Scientist: The target is a bacterial enzyme, 5-keto-2-deoxygluconokinase. Its sequence is: MNAAVKRLDVICIGRVAVDLYAQQIGSRLEDVASFAKYLGGSSGNVAFGTAIQGLKSAMLARVGDEHNGRFLRETLNRAGVDTEYLITDKSRLTALVMLGIKDQETFPLIFYRDNCADMALNA

The starting design is a 66-residue minibinder: VRYRRVDGVNIYDIDLPEDETKVVTLPSDDDDDDKEHSVRLRLDADGVRLLGFNDPGADFVLILNR

Backbone model:
């Protein structure tokens, strides 16, 4: 047996979510018609960034068993993040955040994360 | 173990010599009644194993130094 010894440099733990950024800058969130989709979550972005820089990073979190959960896993994998510890939760949806940019001081947010996977790591 | 907080992320520098196994317990920054939002991990050459976990109120980054 060839046991793969995983020498990790960084372990990130916390929440990952899908961030939906409004594409109509200056519009009220009620008026926005389209969104760009990104990896969200502070520790998730650290895992992404450290892996891009060549470190061996892992992400410990939960995502849902649907298109957004797969998006997060694939995004992290493409960066080189070890997602072995990223758990797919079959009973909960991936958290989602809608973000608008109204002006330089007004950034409306809506959090869709009630009972979501990111809140239940190893529940 | 060294600790700092940057932009809401709790960063721990952990010394992990190659042949050692460490169990790390990460405290929560939340109010501290019986809801210890702690993460317990076993760290060694084989990787990381989650031993215990309450609902996290925080993000953690563990930097492993050999």
């Amino acid at each position: 047996m060839n046991a793969a010894v995983k020498r990790l440099d960084v372990i990130c733990i916390g929440r990952v979510a899908v961030d939906l950024y409004a594409q109509q800058i200056g519009s009220r969130l009620e008026d926005v018609a389209s969104f760009a989709k990104y990896l969200g979550g502070s520790s998730g972005n650290v895992a992404f960034g450290t892996a891009i820089q060549g470190l061996k990073s892992a992400m410990l979190a939960r995502v849902g068993d649907e298109h957004n959960g797969r998006f997060l896993r694939e995004t992290l994998n493409r960066a080189g993040v070890d997602t072995e510890y990223l758990i797919t939760d079959k009973s909960r949806l991936t958290a989602l955040v809608m973000l608008g940019i109204k002006d330089q001081e007004t950034f409306p947010l809506i959090f869709y994360r009630d009972n979501c996977a990111d809140m239940a790591l190893n529940a | 173990v060294r600790y700092r907080r940057v932009d809401g992320v709790n960063i721990y520098d952990i010394d992990l010599p190659e042949d050692e196994t460490k169990v790390v317990t990460l405290p929560s920054d939340d109010d501290d009644d019986d809801k210890e939002h702690s993460v317990r991990l076993r760290l060694d050459a084989d990787g990381v194993r989650l031993l215990g976990f309450n609902d996290p109120g925080a993000d953690f980054v563990l930097i492993l130094n050999r």

Where does it sit?

Colleague: Along a target strand containing I11, C12 and I13, and against the neighbouring loops and a helix. The structures and binding changes here are all computational predictions, not observations.

The binder's sixth strand pairs with the target backbone, F60, L62 and L64 hydrogen bonding to target I13, I11 and D9 respectively. On its fifth strand, V48 rests against target I11, L60 and Y85.

Scientist: What does the first trial give, with L to I at position 64 in the binder's sixth strand?

Colleague: Predicted binding is about the same, so the starting design remains the current lead. Isoleucine loses leucine's contact with target L8, but keeps the backbone hydrogen bond to D9 and the packing against D9 and I11, which appears to be enough.

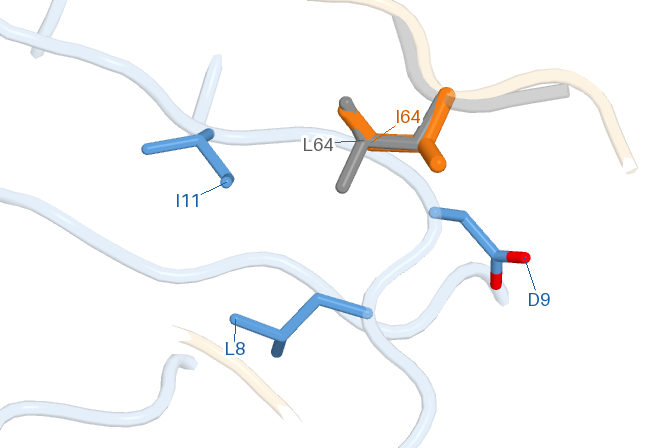
L to I at position 64, with the old side chain gray, the new one orange and target L8, D9 and I11 blue. Here and below, any dashes link polar atoms that lie close in one sampled model; some don't hold up in repeat predictions, and the text doesn't count them.

Scientist: What about A to L at loop position 45, together with V to T at position 48?

Colleague: The pair is predicted to be damaging. The binder shifts, and T48 lies against target V5 and K6, giving up valine's contacts with I11, L60 and Y85. Binder L45 finds no lasting partner, where alanine grazed V5 and K6. Threonine's hydroxyl may suit the hydrophobic patch poorly, though this trial cannot separate the mutations.

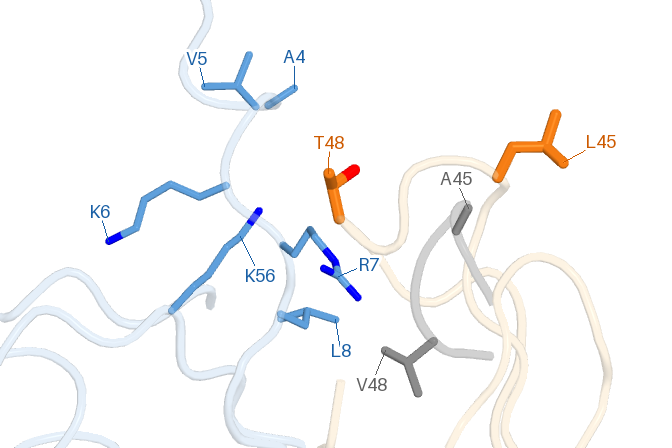
V to T at position 48 and A to L at position 45 near target V5, K6, R7 and L8, with the old binder laid onto the new pose.

Scientist: And G to M at position 47, in the same loop?

Colleague: Predicted binding is much weaker. Glycine only brushes target Y85, and the variant cannot be placed reliably, so there are no new contacts to read. The loop may need a backbone shape that glycine adopts more easily than other residues.

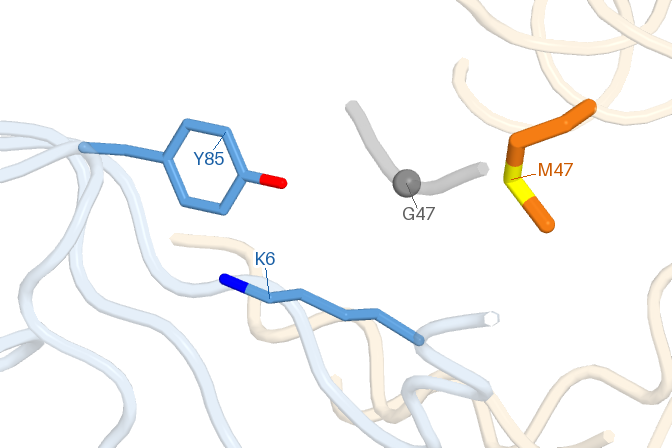
G to M at position 47 near target K6 and Y85, with the variant laid onto the earlier pose.

Scientist: How does A to L at position 45 fare alone?

Colleague: It is predicted to be tolerated, with no clear gain, and is not kept. Leucine now leans on target R7 and forms a backbone hydrogen bond with L8, while binder V48 loses its hydrogen bond to Y85. This points to threonine, alone or in combination, as the trouble in the earlier pair.

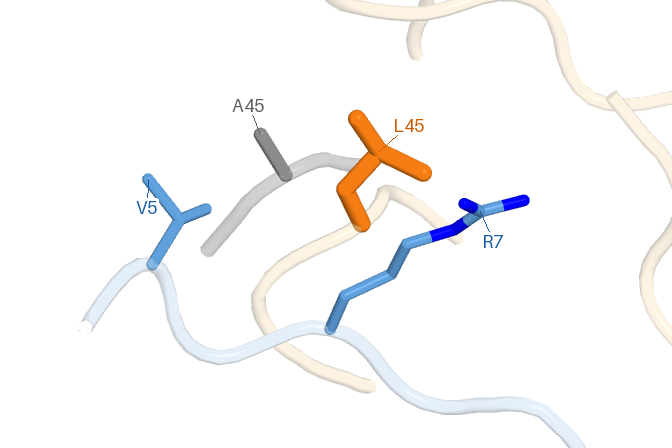
A to L at position 45 beside target V5 and R7.

Scientist: Back on the sixth strand, what comes of L to V at position 62?

Colleague: Weaker predicted binding. The backbone hydrogen bond to target I11 survives, but the packing against I13 goes, probably because valine is too short. Binder V48 also loses contact with target L60 and Y85.

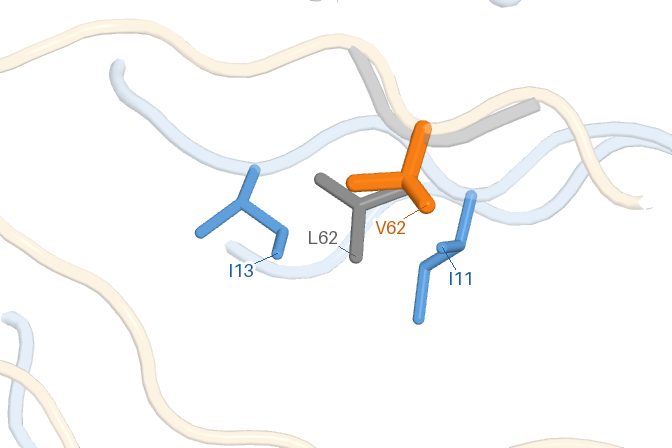
L to V at position 62 beside target I11 and I13.

Scientist: And L to Y at position 64?

Colleague: That is predicted to be severely damaging. Leucine fits against target L8, D9 and I11, whereas the tyrosine variant has no trustworthy placement. Since isoleucine is tolerated, the spot seems to accept a medium aliphatic side chain but not a large ring with a polar tip.

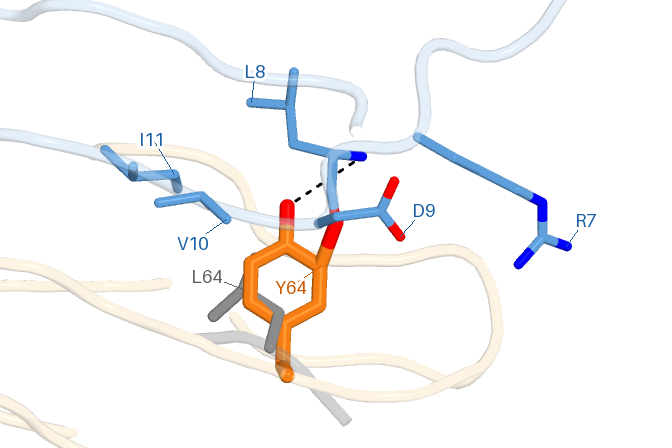
L to Y at position 64 with target residues R7 through I11.

Scientist: What if that strand takes V to I at position 61 and I to R at position 63?

Colleague: Predicted binding is weaker. Binder I61 keeps valine's contacts with target C12 and V46 and adds S43, while position 63 still only skims D9. Further off, binder V48 loses target L60 and its hydrogen bond to Y85. Extra bulk or charge may unsettle the fit, but neither mutation is isolated.

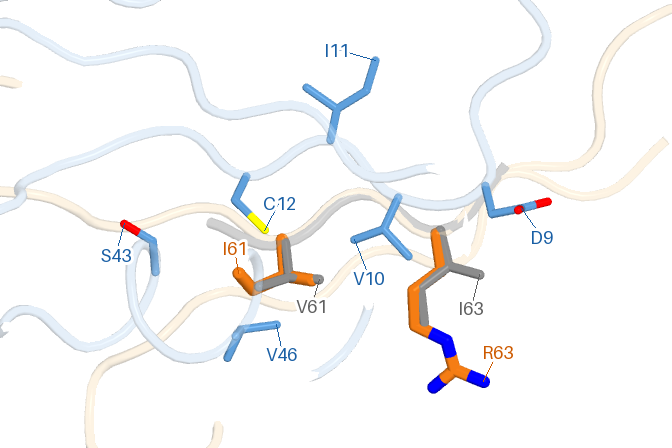
V to I at position 61 and I to R at position 63, with target D9, C12, S43 and V46.

Scientist: How about E to F at loop position 18, with L to Q at position 43 in the fourth strand?

Colleague: Together they are predicted to be damaging. Binder E18 forms a salt bridge with target R7, while uncharged phenylalanine makes no persistent contact. Position 43 trades a faint touch on target I11 for one on K6, and binder D59 loses a hydrogen bond to S43. The missing charge pair is one plausible cause.

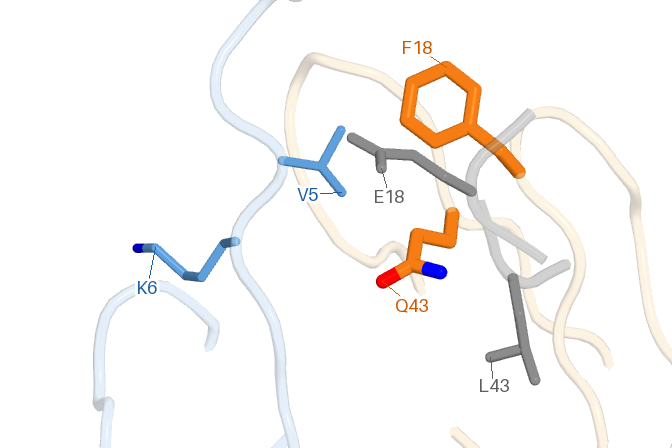
E to F at position 18 and L to Q at position 43, with target V5 and K6 and the old binder laid onto the new pose.

Scientist: And E to W at position 18, plus F to W at position 53 in the fifth strand?

Colleague: Here too predicted binding is weaker. The salt bridge to target R7 goes, and W18 hardly reaches L8. The larger ring at 53 keeps target L121 and exchanges N122 for I13. Both trials that remove E18 suffer, which hints that it helps, but each carries another mutation.

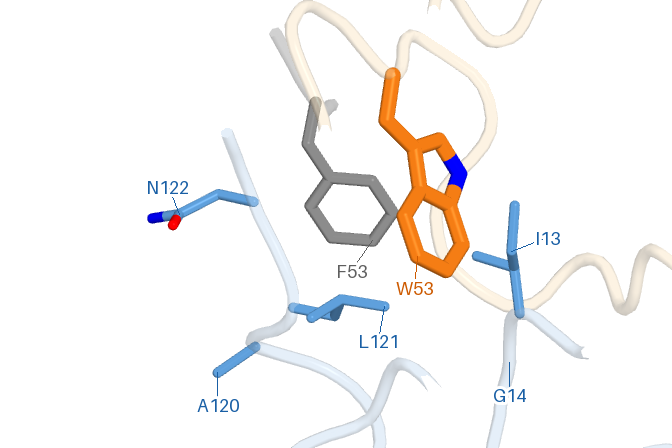
F to W at position 53 among target I13, L121 and N122.

Scientist: What does D to R at position 55 do, in the loop between the fifth and sixth strands?

Colleague: Predicted binding is stronger, and this becomes the current lead. Aspartate lightly touches target M119, and arginine has no stable partner, so direct contacts don't explain the gain. Binder F53 does pick up target I13, so the charge reversal may act indirectly.

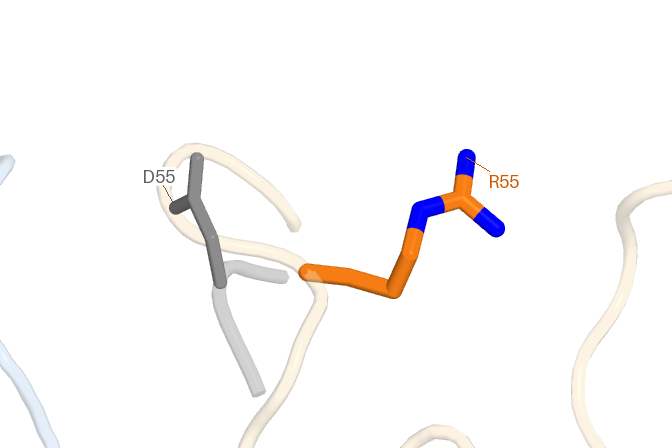
D to R at position 55, with the old binder laid onto the new pose and no target residue close enough to draw.

Scientist: With R55 carried forward, what about F to Y at position 53?

Colleague: It leaves predicted binding essentially unchanged, and the current lead stands. Either ring lies against target I13 and L121, so the added hydroxyl seems to be accommodated without adding much.

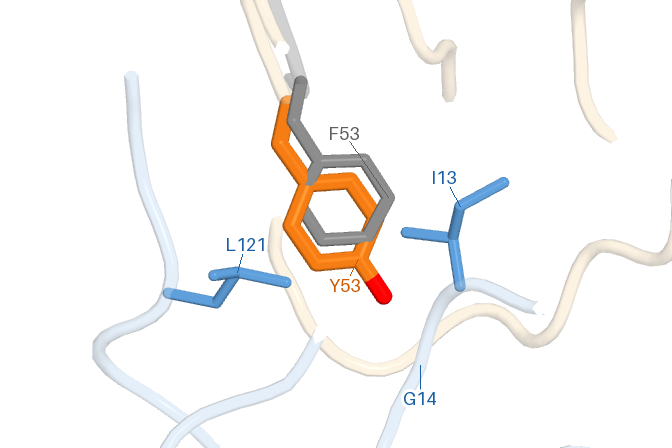
F to Y at position 53 beside target I13, G14 and L121.

Scientist: What about the loop mutations G to E at position 47 and N to T at position 54, together?

Colleague: They are predicted to be highly damaging. Glutamate grazes target Y85, as glycine does, and neither residue at 54 holds a contact. Elsewhere, binder F53 loses target I13, and binder D59 loses a salt bridge with R15. Altered loop shapes could be responsible, which would fit the result for methionine at 47.

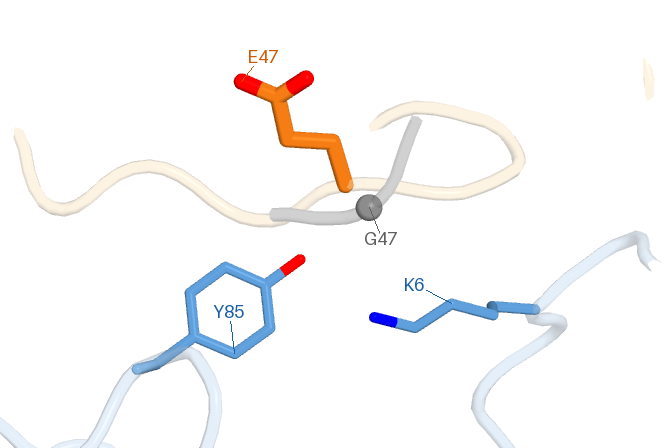
G to E at position 47 near target K6 and Y85.

Scientist: And A to L at binder position 58, just before the sixth strand?

Colleague: Predicted binding is far weaker. Both residues make only glancing contact with target I13 and G14, so the contacts offer little explanation. Perhaps this loop needs a small residue.

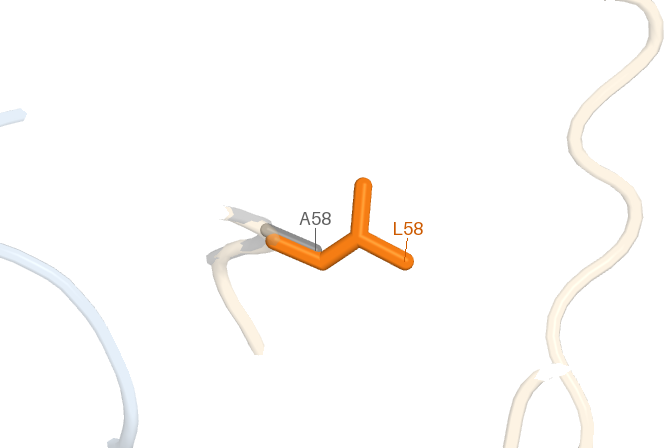
A to L at position 58, with no target residue close enough to draw.

Scientist: What happens with V to I at position 48 and F to Y at position 53?

Colleague: The combination is predicted to be advantageous, and both join R55 in the current lead. Isoleucine keeps valine's contacts with target L8, I11, L60 and Y85, and tyrosine keeps I13 and L121. Binder L43 gains packing against target I11, while binder D59 and R66 gain hydrogen bonds to the backbones of S43 and L8. As tyrosine alone changes little, isoleucine may fill the hydrophobic patch better, although the two could cooperate.

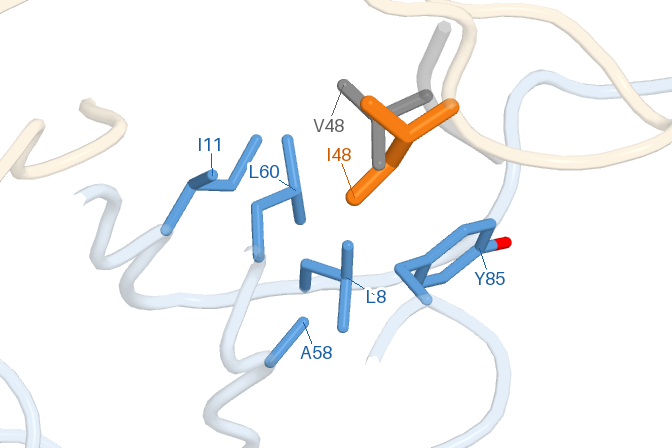
V to I at position 48 among target L8, I11, L60 and Y85.

Scientist: On that design, how does N to T at position 54 do alone?

Colleague: It weakens predicted binding and is dropped. Neither residue engages the target consistently, so contacts don't account for it. Asparagine may support a turn that branched threonine disfavors, which could also explain part of the earlier loss alongside glutamate at 47.

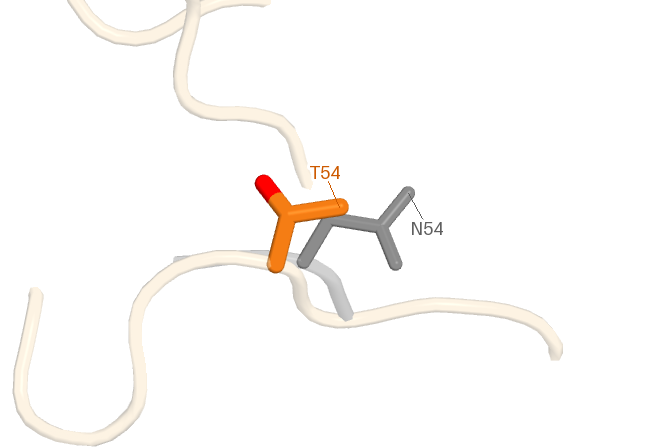
N to T at position 54, with no target residue near enough to show.

Scientist: And L to I at position 50 in the fifth strand, with D to N at position 59 in the sixth?

Colleague: Predicted binding is much weaker. Isoleucine meets target L60, L121 and A123 just as leucine does. Asparagine keeps hydrogen bonds to target S43 and the R15 backbone, but loses the S43 backbone bond and the S42 contact. Aspartate's negative charge may suit this spot near R15 and the helix, though branching at 50 could also matter.

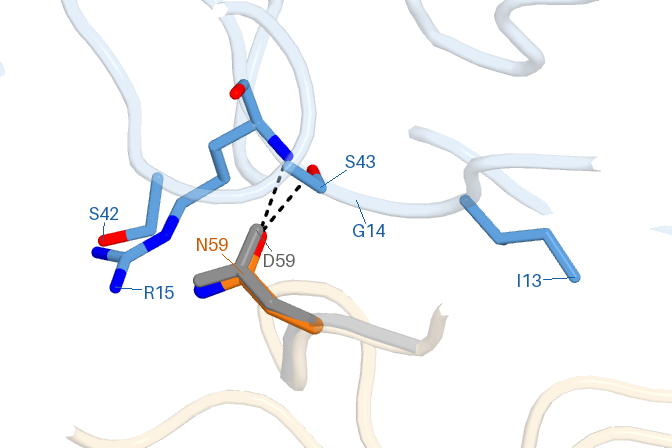
D to N at position 59 near target R15, S42 and S43.

Scientist: Which design comes out best overall?

Colleague: The one with V to I at position 48, F to Y at position 53 and D to R at position 55. Its predicted binding is much stronger than the starting design's, and its interface is modelled with confidence. Its sequence is: VRYRRVDGVNIYDIDLPEDETKVVTLPSDDDDDDKEHSVRLRLDADGIRLLGYNRPGADFVLILNR

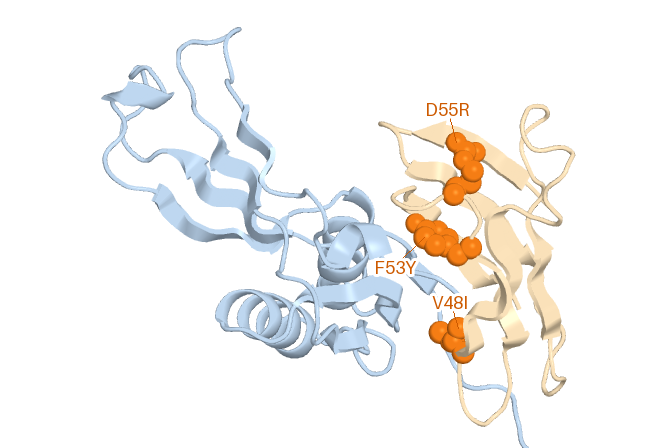
The final complex, with the target pale blue, the binder pale orange and the side chains that differ from the start as orange spheres.

Scientist: So what does this target want from a binder?

Colleague: The predictions favor a strand that pairs with the target backbone at D9, I11 and I13, supported by hydrophobic side chains. On the binder, that means valine at 61, leucine at 62, and leucine or isoleucine at 64. Alongside, they favor isoleucine at 48 against target L8, I11, L60 and Y85, leucine at 50, and tyrosine or phenylalanine at 53 over I13 and L121. Aspartate at 59 supplies hydrogen bonds to target R15 and S43.

The loops matter despite little contact, with binder G47, N54, R55 and A58 preferred. The predictions argue against larger residues at 47 or 58, threonine at 54, valine at 62 and tyrosine at 64. Less certainly, since the evidence comes from paired mutations, they also disfavor a polar residue at 48 and removing the negative charge at 18 or 59.